The target was an Asp23/Gls24 family envelope stress response protein from Chloroflexota, possibly a single domain of it. Its binding site comprised a strand edge, the neighbouring helix and the adjoining loops.

Target sequence: MDGGGDLGEYQEIPAVGRITVDTDVLRTIARMTALAVPGVVRMTPPLGLQRILGMEDGVDVTVRDGRVWVELYVVVEAGRNLLALGRQIQAEVTRAISDIVGMPVEAVNVHIEDVVSPSQG

Starting design, a 91-residue minibinder: SEDIYNVTIYFHKAKELTEKLAEVFDENDSEEEIKEEIEEDLMDQIMEVFSIEDPEDLEVLELIEVEKTDEYIMLVYKEGNFTLTLIFIFN

Structure prediction before any mutation:
């Protein structure tokens, strides 16, 4: 029984082994990190020119050959330097995925879909 | 090739600036003239929408593309591998 039916289900193919990270984990890391950046109010589905169904938590992660691409869709506070904020989100998510998961990040694209005043908060 | 990091910002509520941008497109014949007019006449208003106090923060970026459609005005700024895309939505 030991080494029976279960061992054949775990294959260590270098490329496949590198790709076995659950993308839901990557999405959770990206979302939690983005929300922790001061000035980010919430994640949002894409609202700009096109609405993409199925992206309701505002994070799209693509993994290919062990490399990560992230798209983030956020609503942010008014009165913030939007350029600096966008770059901060980008940098923090890159660092979090690199440090926590150890996967190279090829892109983090930040979409600031709306800016809201603090009274809407 | 090279990694590109992009920040895109959508402005739905900047009606006054959006209308001024539209006038620049309507009154000028070439992309180069449009980019010059935006940088000369509208930089302060763009900085205000971004809450940028130091003009050098935006000036280090080069305005490389401008576009007007029936739905939006797009400005694309670039520095190295970083791209900033501004989308002003007509309402």
């Amino acid at each position: 029984m030991d080494g029976g039916g279960d061992l054949g289900e775990y294959q260590e193919i270098p490329a496949v082994g590198r790709i076995t990270v659950d993308t839901d984990v990557l999405r959770t890391i990206a979302r939690m990190t983005a929300l922790a950046v001061p000035g980010v109010v919430r994640m949002t589905p894409p609202l700009g020119l096109q609405r993409i169904l199925g992206m309701e938590d505002g994070v799209d992660v693509t993994v290919r050959d062990g490399r990560v691409w992230v798209e983030l869709y956020v609503v942010v506070e008014a009165g913030r330097n939007l350029l600096a904020l966008g770059r901060q989100i980008q940098a923090e998510v890159t660092r979090a995925i690199s440090d926590i998961v150890g996967m190279p990040v090829e892109a983090v694209n930040v979409h600031i879909e709306d800016v809201v005043s603090p009274s809407q908060g | 090739s090279e990694d590109i990091y992009n920040v895109t910002i959508y402005f739905h509520k900047a009606k006054e600036l959006t209308e001024k941008l539209a006038e620049v497109f309507d009154e000028n014949d070439s992309e180069e003239e449009i980019k010059e007019e935006i940088e000369e006449d509208l930089m302060d208003q763009i900085m205000e929408v971004f809450s940028i106090e130091d003009p050098e923060d935006l000036e280090v970026l080069e305005l490389i593309e401008v576009e007007k459609t029936d739905e939006y005005i797009m400005l694309v700024y670039k520095e190295g591998n970083f791209t900033l895309t501004l989308i002003f939505i007509f309402n």

The binder's first strand paired with the backbone of target Val110 and Ile112, while binder side chains rested against the target helix from Leu82 to Gln90. All structures and effects described here came from computational prediction, not measurement. Each mutant was compared with the baseline, the best design up to that point, and only improvements were carried forward.

## Mutant 1: Glu79Asp

Binder Glu79, in the third strand, only grazed target Arg87. With Glu79Asp, predicted affinity was neither gained nor lost. The shorter acid made no persistent contact, suggesting that the original charge pairing contributed little.

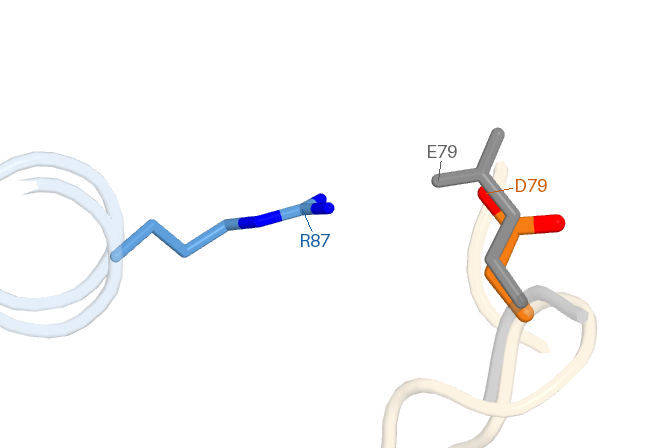
Glu79Asp beside target Arg87, with the old side chain gray, the new one orange and target residues blue. Throughout, dashed lines are the polar contacts of just the one model drawn; some don't hold up in repeat predictions, and the text doesn't count them.

## Mutant 2: Tyr10Phe

Binder Tyr10, in the first strand, lay against target Gly48 and Glu113 and paired with the Ile112 backbone. Under Tyr10Phe, the modelled interaction was unaffected. Phenylalanine kept those contacts and also reached target Leu49, so the hydroxyl appeared dispensable.

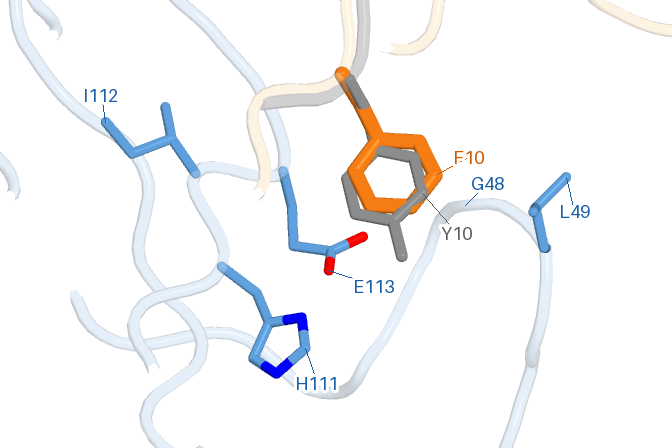
Tyr10Phe among target Gly48, Leu49, Ile112 and Glu113.

## Mutant 3: Val7Leu

Binder Val7, midway along the first strand, rested on Gly86 of the target helix. Val7Leu was predicted to be strongly favorable for binding and became the baseline.

Leucine still met target Gly86 but also reached Leu83, Val110 and Ile112. Glycine has no side chain and leaves room on a helix surface, so the longer leucine probably filled a hydrophobic hollow between helix and strand. Elsewhere, binder Ile52 gained contact with target Leu83, while some outlying contacts disappeared, including a salt bridge from binder Lys13 to target Asp114.

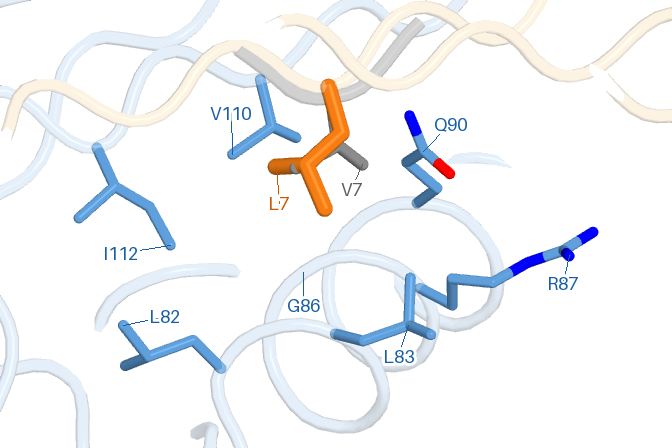
Val7Leu among target Leu83, Gly86, Val110 and Ile112.

## Mutant 4: Phe50Leu and Ser51Asn

Binder Phe50, in the second helix, met target Leu82 through packing and backbone hydrogen bonding, and the adjacent loop residue Ser51 touched target Gly79. Modelled in complex, the Phe50Leu and Ser51Asn mutant seemed a stronger binder, and both substitutions joined the baseline.

Leu50 retained only the backbone bond. Asn51 lay against target Gly79 and Arg80 and hydrogen-bonded to the Gly79 backbone. Further gains included binder Ile4 against target Ala107 and a hydrogen bond from binder Tyr5 to target Thr94. The longer amide may have secured the target loop, but neither substitution was tested alone.

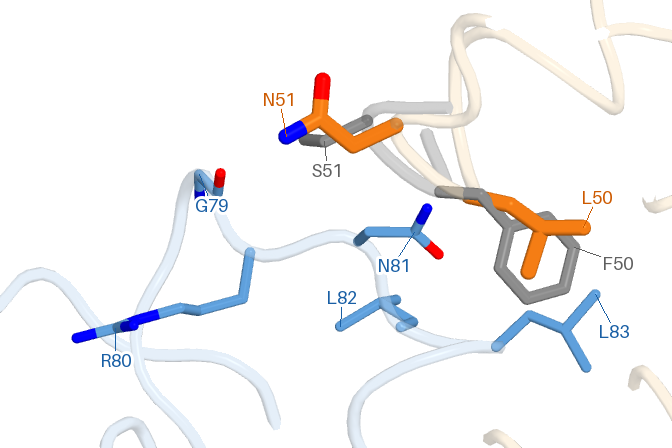
Phe50Leu and Ser51Asn beside target Gly79 through Leu83.

## Mutant 5: Glu2Leu

Binder Glu2, in the N-terminal loop, brushed target Glu106. Glu2Leu brought no real change in predicted affinity. Leucine remained just as peripheral, and binder Tyr5 lost its hydrogen bond to target Thr94 without evident cost.

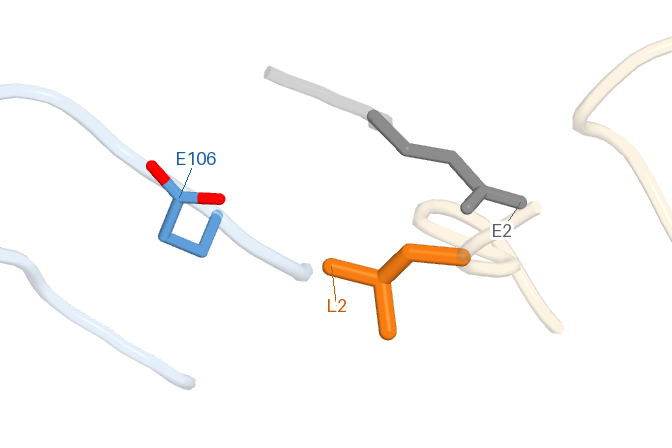
Glu2Leu near target Glu106, with the old binder superimposed on the new pose.

## Mutant 6: His12Tyr

Binder His12, just beyond the first strand, hydrogen-bonded to the backbone of target Glu113. Under His12Tyr, the computed interaction was essentially unchanged. Tyrosine lost that bond and only skimmed target Leu47 and Glu113, perhaps because water can readily replace a bond at the rim of an interface.

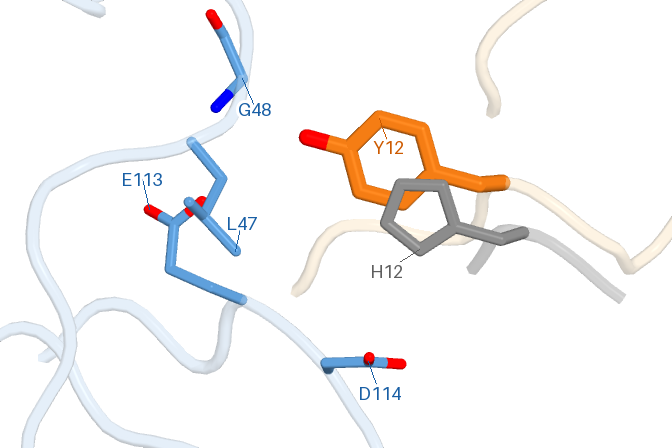
His12Tyr near target Leu47, Gly48, Glu113 and Asp114.

## Mutant 7: Ile4Thr and Ser30Thr

Binder Ile4, opening the first strand, paired with the backbones of target Glu106 and Val108 and touched Ala107. Binder Ser30, in a loop, had no lasting target contact. Together, Ile4Thr and Ser30Thr were neutral for predicted binding. Thr4 lost the packing but kept the pairing, consistent with threonine's branched, strand-friendly shape. Thr30 stayed uninvolved.

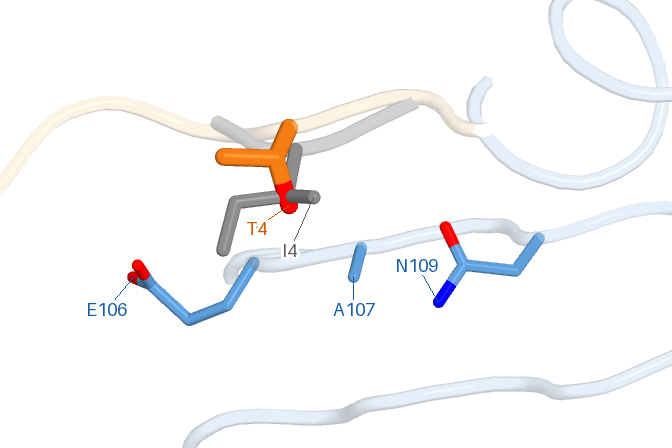
Ile4Thr beside target Glu106, Ala107 and Asn109.

## Mutant 8: Ser1Asp

The binder's N-terminal Ser1 hydrogen-bonded to target Glu106. The modelled Ser1Asp mutant seemed no different as a binder. Aspartate formed a salt bridge with target Arg67 but also sat near the negative Glu106, so attraction and repulsion may have cancelled.

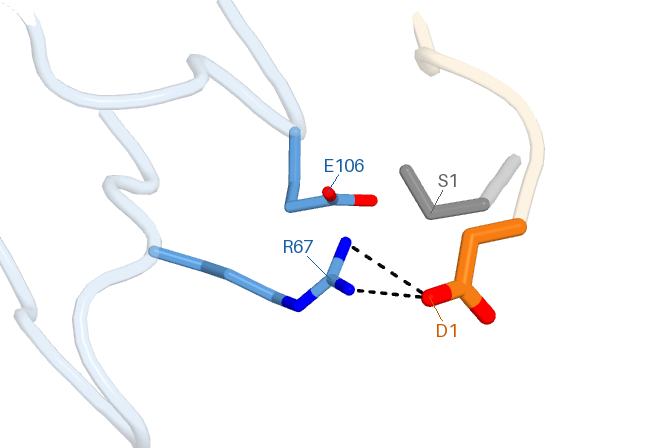
Ser1Asp with target Arg67 and Glu106.

## Mutant 9: Ile9Trp

Binder Ile9, in the first strand, nestled against target Leu82 and Ile112. As a result of Ile9Trp, predicted affinity fell sharply, and the baseline kept isoleucine.

Tryptophan touched the same residues and target Val115, and some contacts formed elsewhere. However, binder Phe11 lost target Leu82, binder Tyr5 lost target Val108, and binder Ile4 lost its backbone bond to target Glu106. Losses at both ends of the strand suggested that the bulky ring had changed how the whole strand was seated.

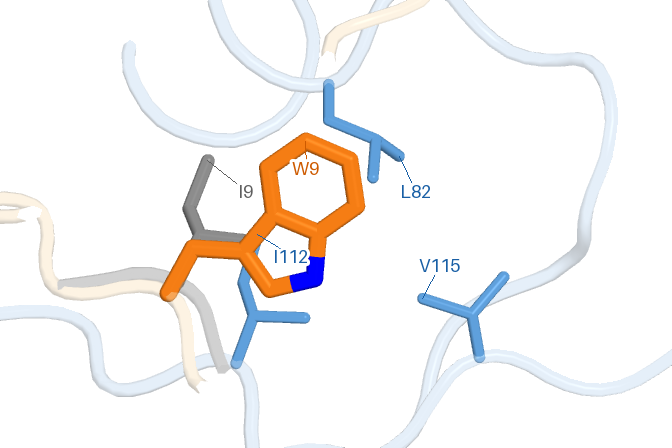
Ile9Trp among target Leu82, Ile112 and Val115.

## Mutant 10: Glu2Asp

Glu2Asp shortened the binder loop residue that lay at the fringe of target Glu106. The predicted interaction was unaffected. Aspartate had no stable target contact, and there had probably been little to lose.

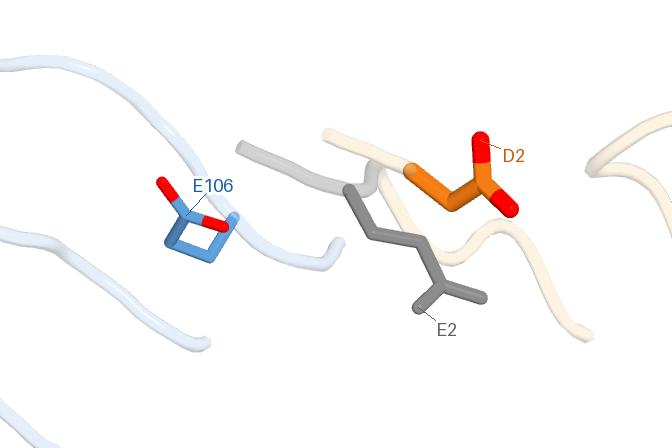
Glu2Asp near target Glu106.

## Mutant 11: Glu19Lys

Binder Glu19, in the first helix, made no sustained contact with the target. Glu19Lys was computed to be neutral for binding. Lysine made none either, so the reversed charge was presumably too distant to matter.

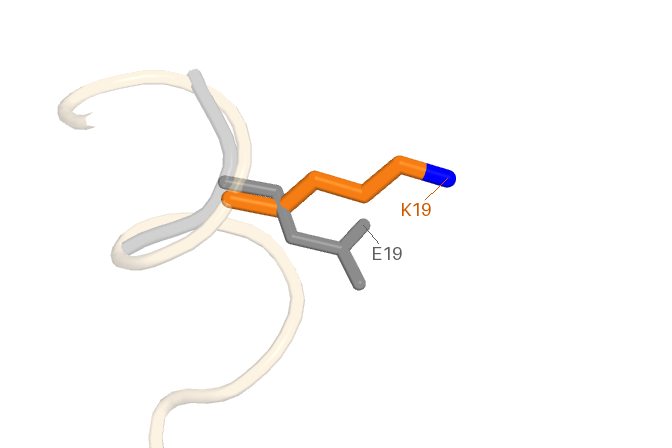
Glu19Lys, with no target residue near enough to draw.

## Mutant 12: Ile4Thr and Glu56Lys

Ile4Thr again replaced the binder residue running along target Glu106 to Val108, now with Glu56Lys, off the interface in the binder's third helix. In the modelled complex, this mutant seemed to bind like the baseline. Thr4 kept only the backbone bond to target Glu106, and Lys56 found no partner. This end of the strand apparently tolerated some loosening.

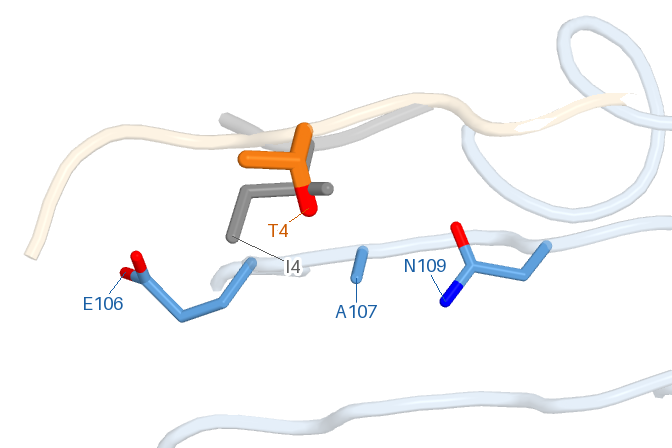
Ile4Thr alongside target Glu106, Ala107 and Asn109.

## Mutant 13: Tyr5Ile and Asn6Leu

In the binder's first strand, Tyr5 lay against target Gln90 and Val108 and hydrogen-bonded to Thr94. Its neighbour Asn6 touched target Asn109 and used its backbone to bond with Gln90, Asn109 and Val110. With Tyr5Ile and Asn6Leu, expected affinity neither rose nor fell.

Ile5 contacted target Ala107 instead, while Leu6 preserved the asparagine's contacts, probably because the bonds came from the main chain. Binder Ile4 lost its pairing, possibly offset by new contacts such as a hydrogen bond from binder Asp3 to target Trp69.

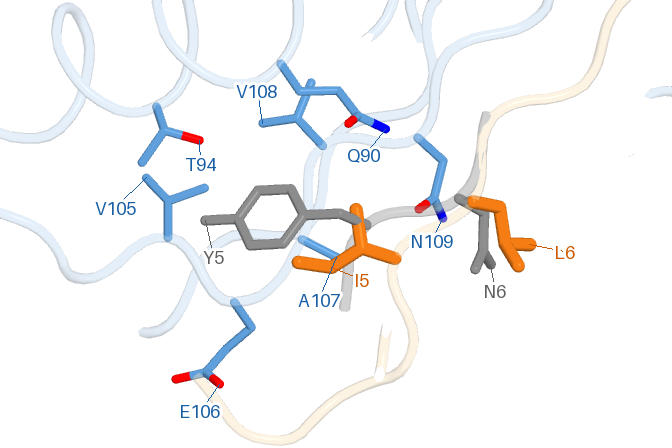
Tyr5Ile and Asn6Leu near target Gln90, Thr94 and Val105 through Asn109.

## Mutant 14: Tyr5Lys

Tyr5Lys replaced the binder ring that met target Gln90, Thr94 and Val108 with a flexible, charged chain. The modelled interaction was neither favored nor disfavored. Lysine retained only the Gln90 contact, further evidence that the ring and its hydrogen bond were not essential.

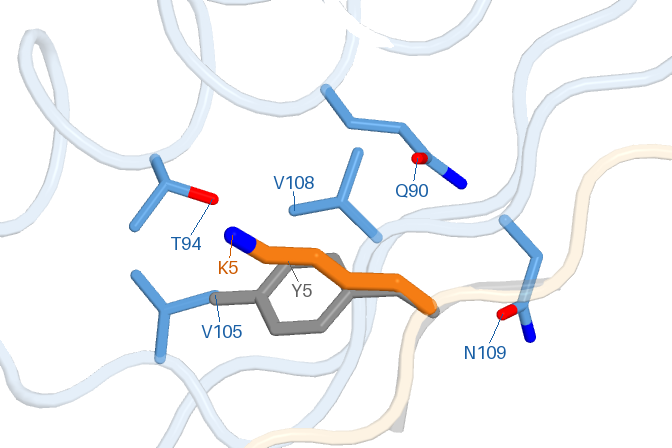
Tyr5Lys near target Gln90, Thr94 and Val108.

## Mutant 15: Ser1Asp and Tyr10Phe

Binder Ser1 bonded to target Glu106, while binder Tyr10 paired with target Ile112 and touched Glu113. Combining Ser1Asp and Tyr10Phe was neutral for predicted binding. Phe10 kept the tyrosine's contacts and added target Gly48 and Leu49. Asp1 had no consistent partner this time, suggesting that its earlier salt bridge was fragile.

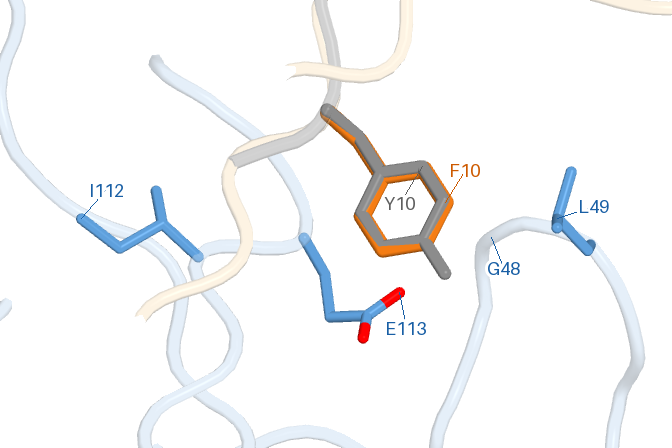
Tyr10Phe with target Gly48, Leu49, Ile112 and Glu113.

## Mutant 16: Ser1Ala

Ser1Ala removed the hydroxyl from the binder's first residue, a hydrogen-bond partner of target Glu106. The mutant seemed no stronger or weaker a binder when modelled. Alanine merely grazed Glu106, and the lost bond was probably worth little at a chain end.

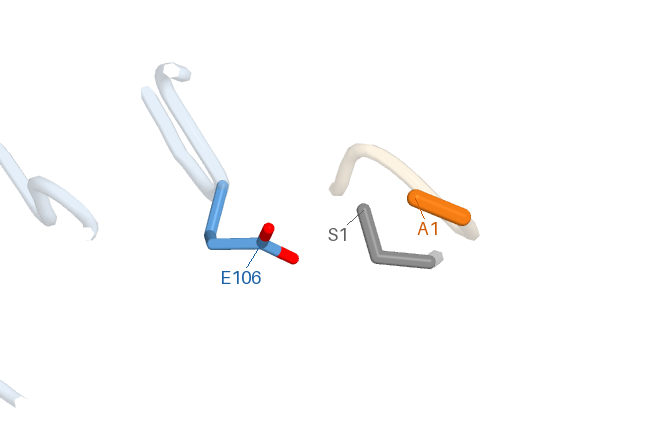
Ser1Ala beside target Glu106.

## Mutant 17: Ile52His and Phe82Trp

Binder Ile52, in a loop, and Phe82, in the fourth strand, both covered target Leu83, and Phe82 also met target Arg87. With Ile52His and Phe82Trp, predicted affinity dropped, and neither substitution was kept.

His52 touched and hydrogen-bonded to target Asn81, while Trp82 stayed on target Arg87 and bonded to Gln90. Both left target Leu83, as did binder Leu7, although binder Leu50 gained contact with it. The new polar bonds probably failed to repay the disturbed hydrophobic packing, but the loss could not be assigned to either substitution alone.

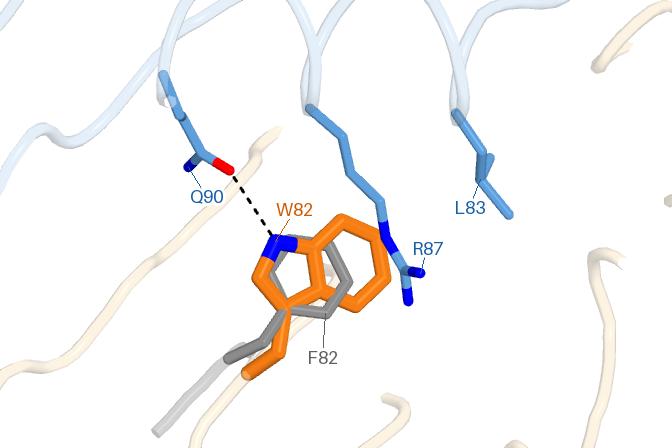
Phe82Trp beside target Leu83, Arg87 and Gln90.

## Mutant 18: Glu2Pro

Glu2Pro constrained the binder's N-terminal backbone where glutamate had skimmed target Glu106. The computed interaction was unaffected. Proline made the same marginal contact, again implying that this position mattered little.

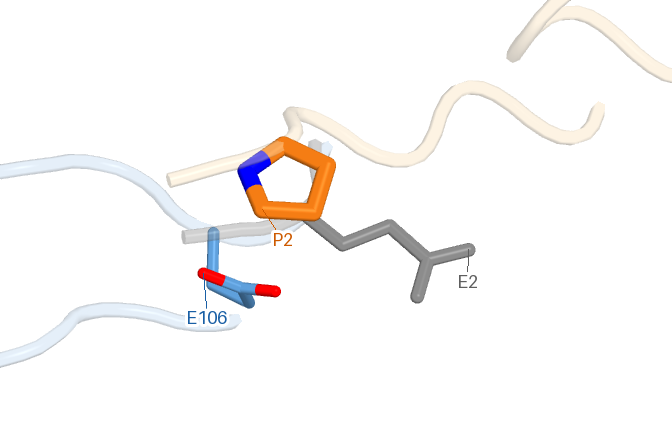
Glu2Pro near target Glu106.

## Mutant 19: Leu50Ala and Ile52Met

Binder Leu50 shared a backbone hydrogen bond with target Leu82, and binder Ile52 leaned on target Leu83. Leu50Ala with Ile52Met was predicted to be neutral for binding. Both contacts survived, plausibly because the backbone bond needed no large side chain and methionine supplied a similar hydrophobic surface.

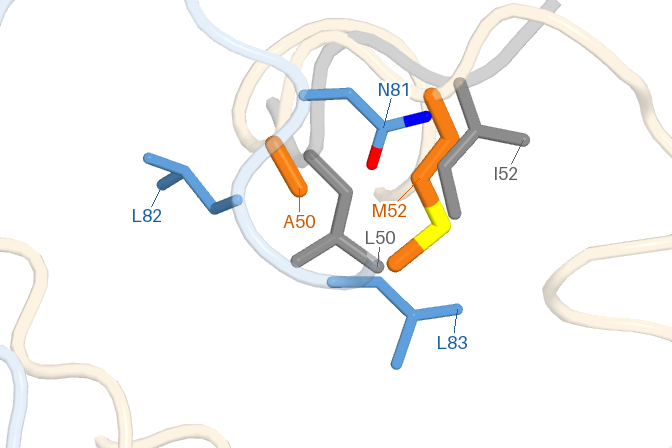
Leu50Ala and Ile52Met beside target Asn81, Leu82 and Leu83.

## The final design and the target's preferences

The best design was mutant 4, carrying Val7Leu, Phe50Leu and Ser51Asn. It was predicted to bind far better than the starting design, and its interface was modelled with confidence.

Final sequence: SEDIYNLTIYFHKAKELTEKLAEVFDENDSEEEIKEEIEEDLMDQIMEVLNIEDPEDLEVLELIEVEKTDEYIMLVYKEGNFTLTLIFIFN

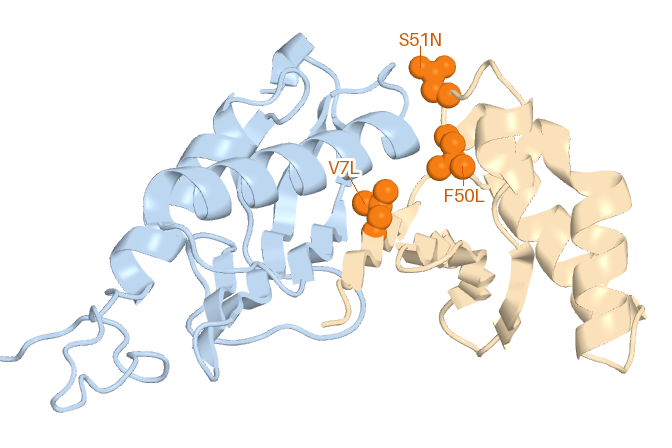
The final complex, with the target pale blue, the binder pale orange and the side chains changed by Val7Leu, Phe50Leu and Ser51Asn as orange spheres.

The predictions favored a binder strand paired with the target's strand edge, especially through binder positions 6, 8 and 10 against target Val110 and Ile112. Between them, the site preferred aliphatic side chains of a fitting size: leucine at binder position 7, over target Gly86, and isoleucine at position 9, against target Leu82 and Ile112.

They also favored hydrophobic cover for target Leu83, supplied by binder Leu7, Ile52, Phe82 and Leu84, with methionine tolerated at position 52. Beside target Gly79 and Arg80, binder Leu50 and Asn51 were favored as a pair, with position 50 apparently contributing mainly its backbone and position 51 a polar contact.

The changes to avoid, by these predictions, were tryptophan-sized bulk at binder position 9 and trading the packing around target Leu83 for hydrogen bonds. Substitutions near the binder's N terminus, at the rim or away from the interface made little predicted difference.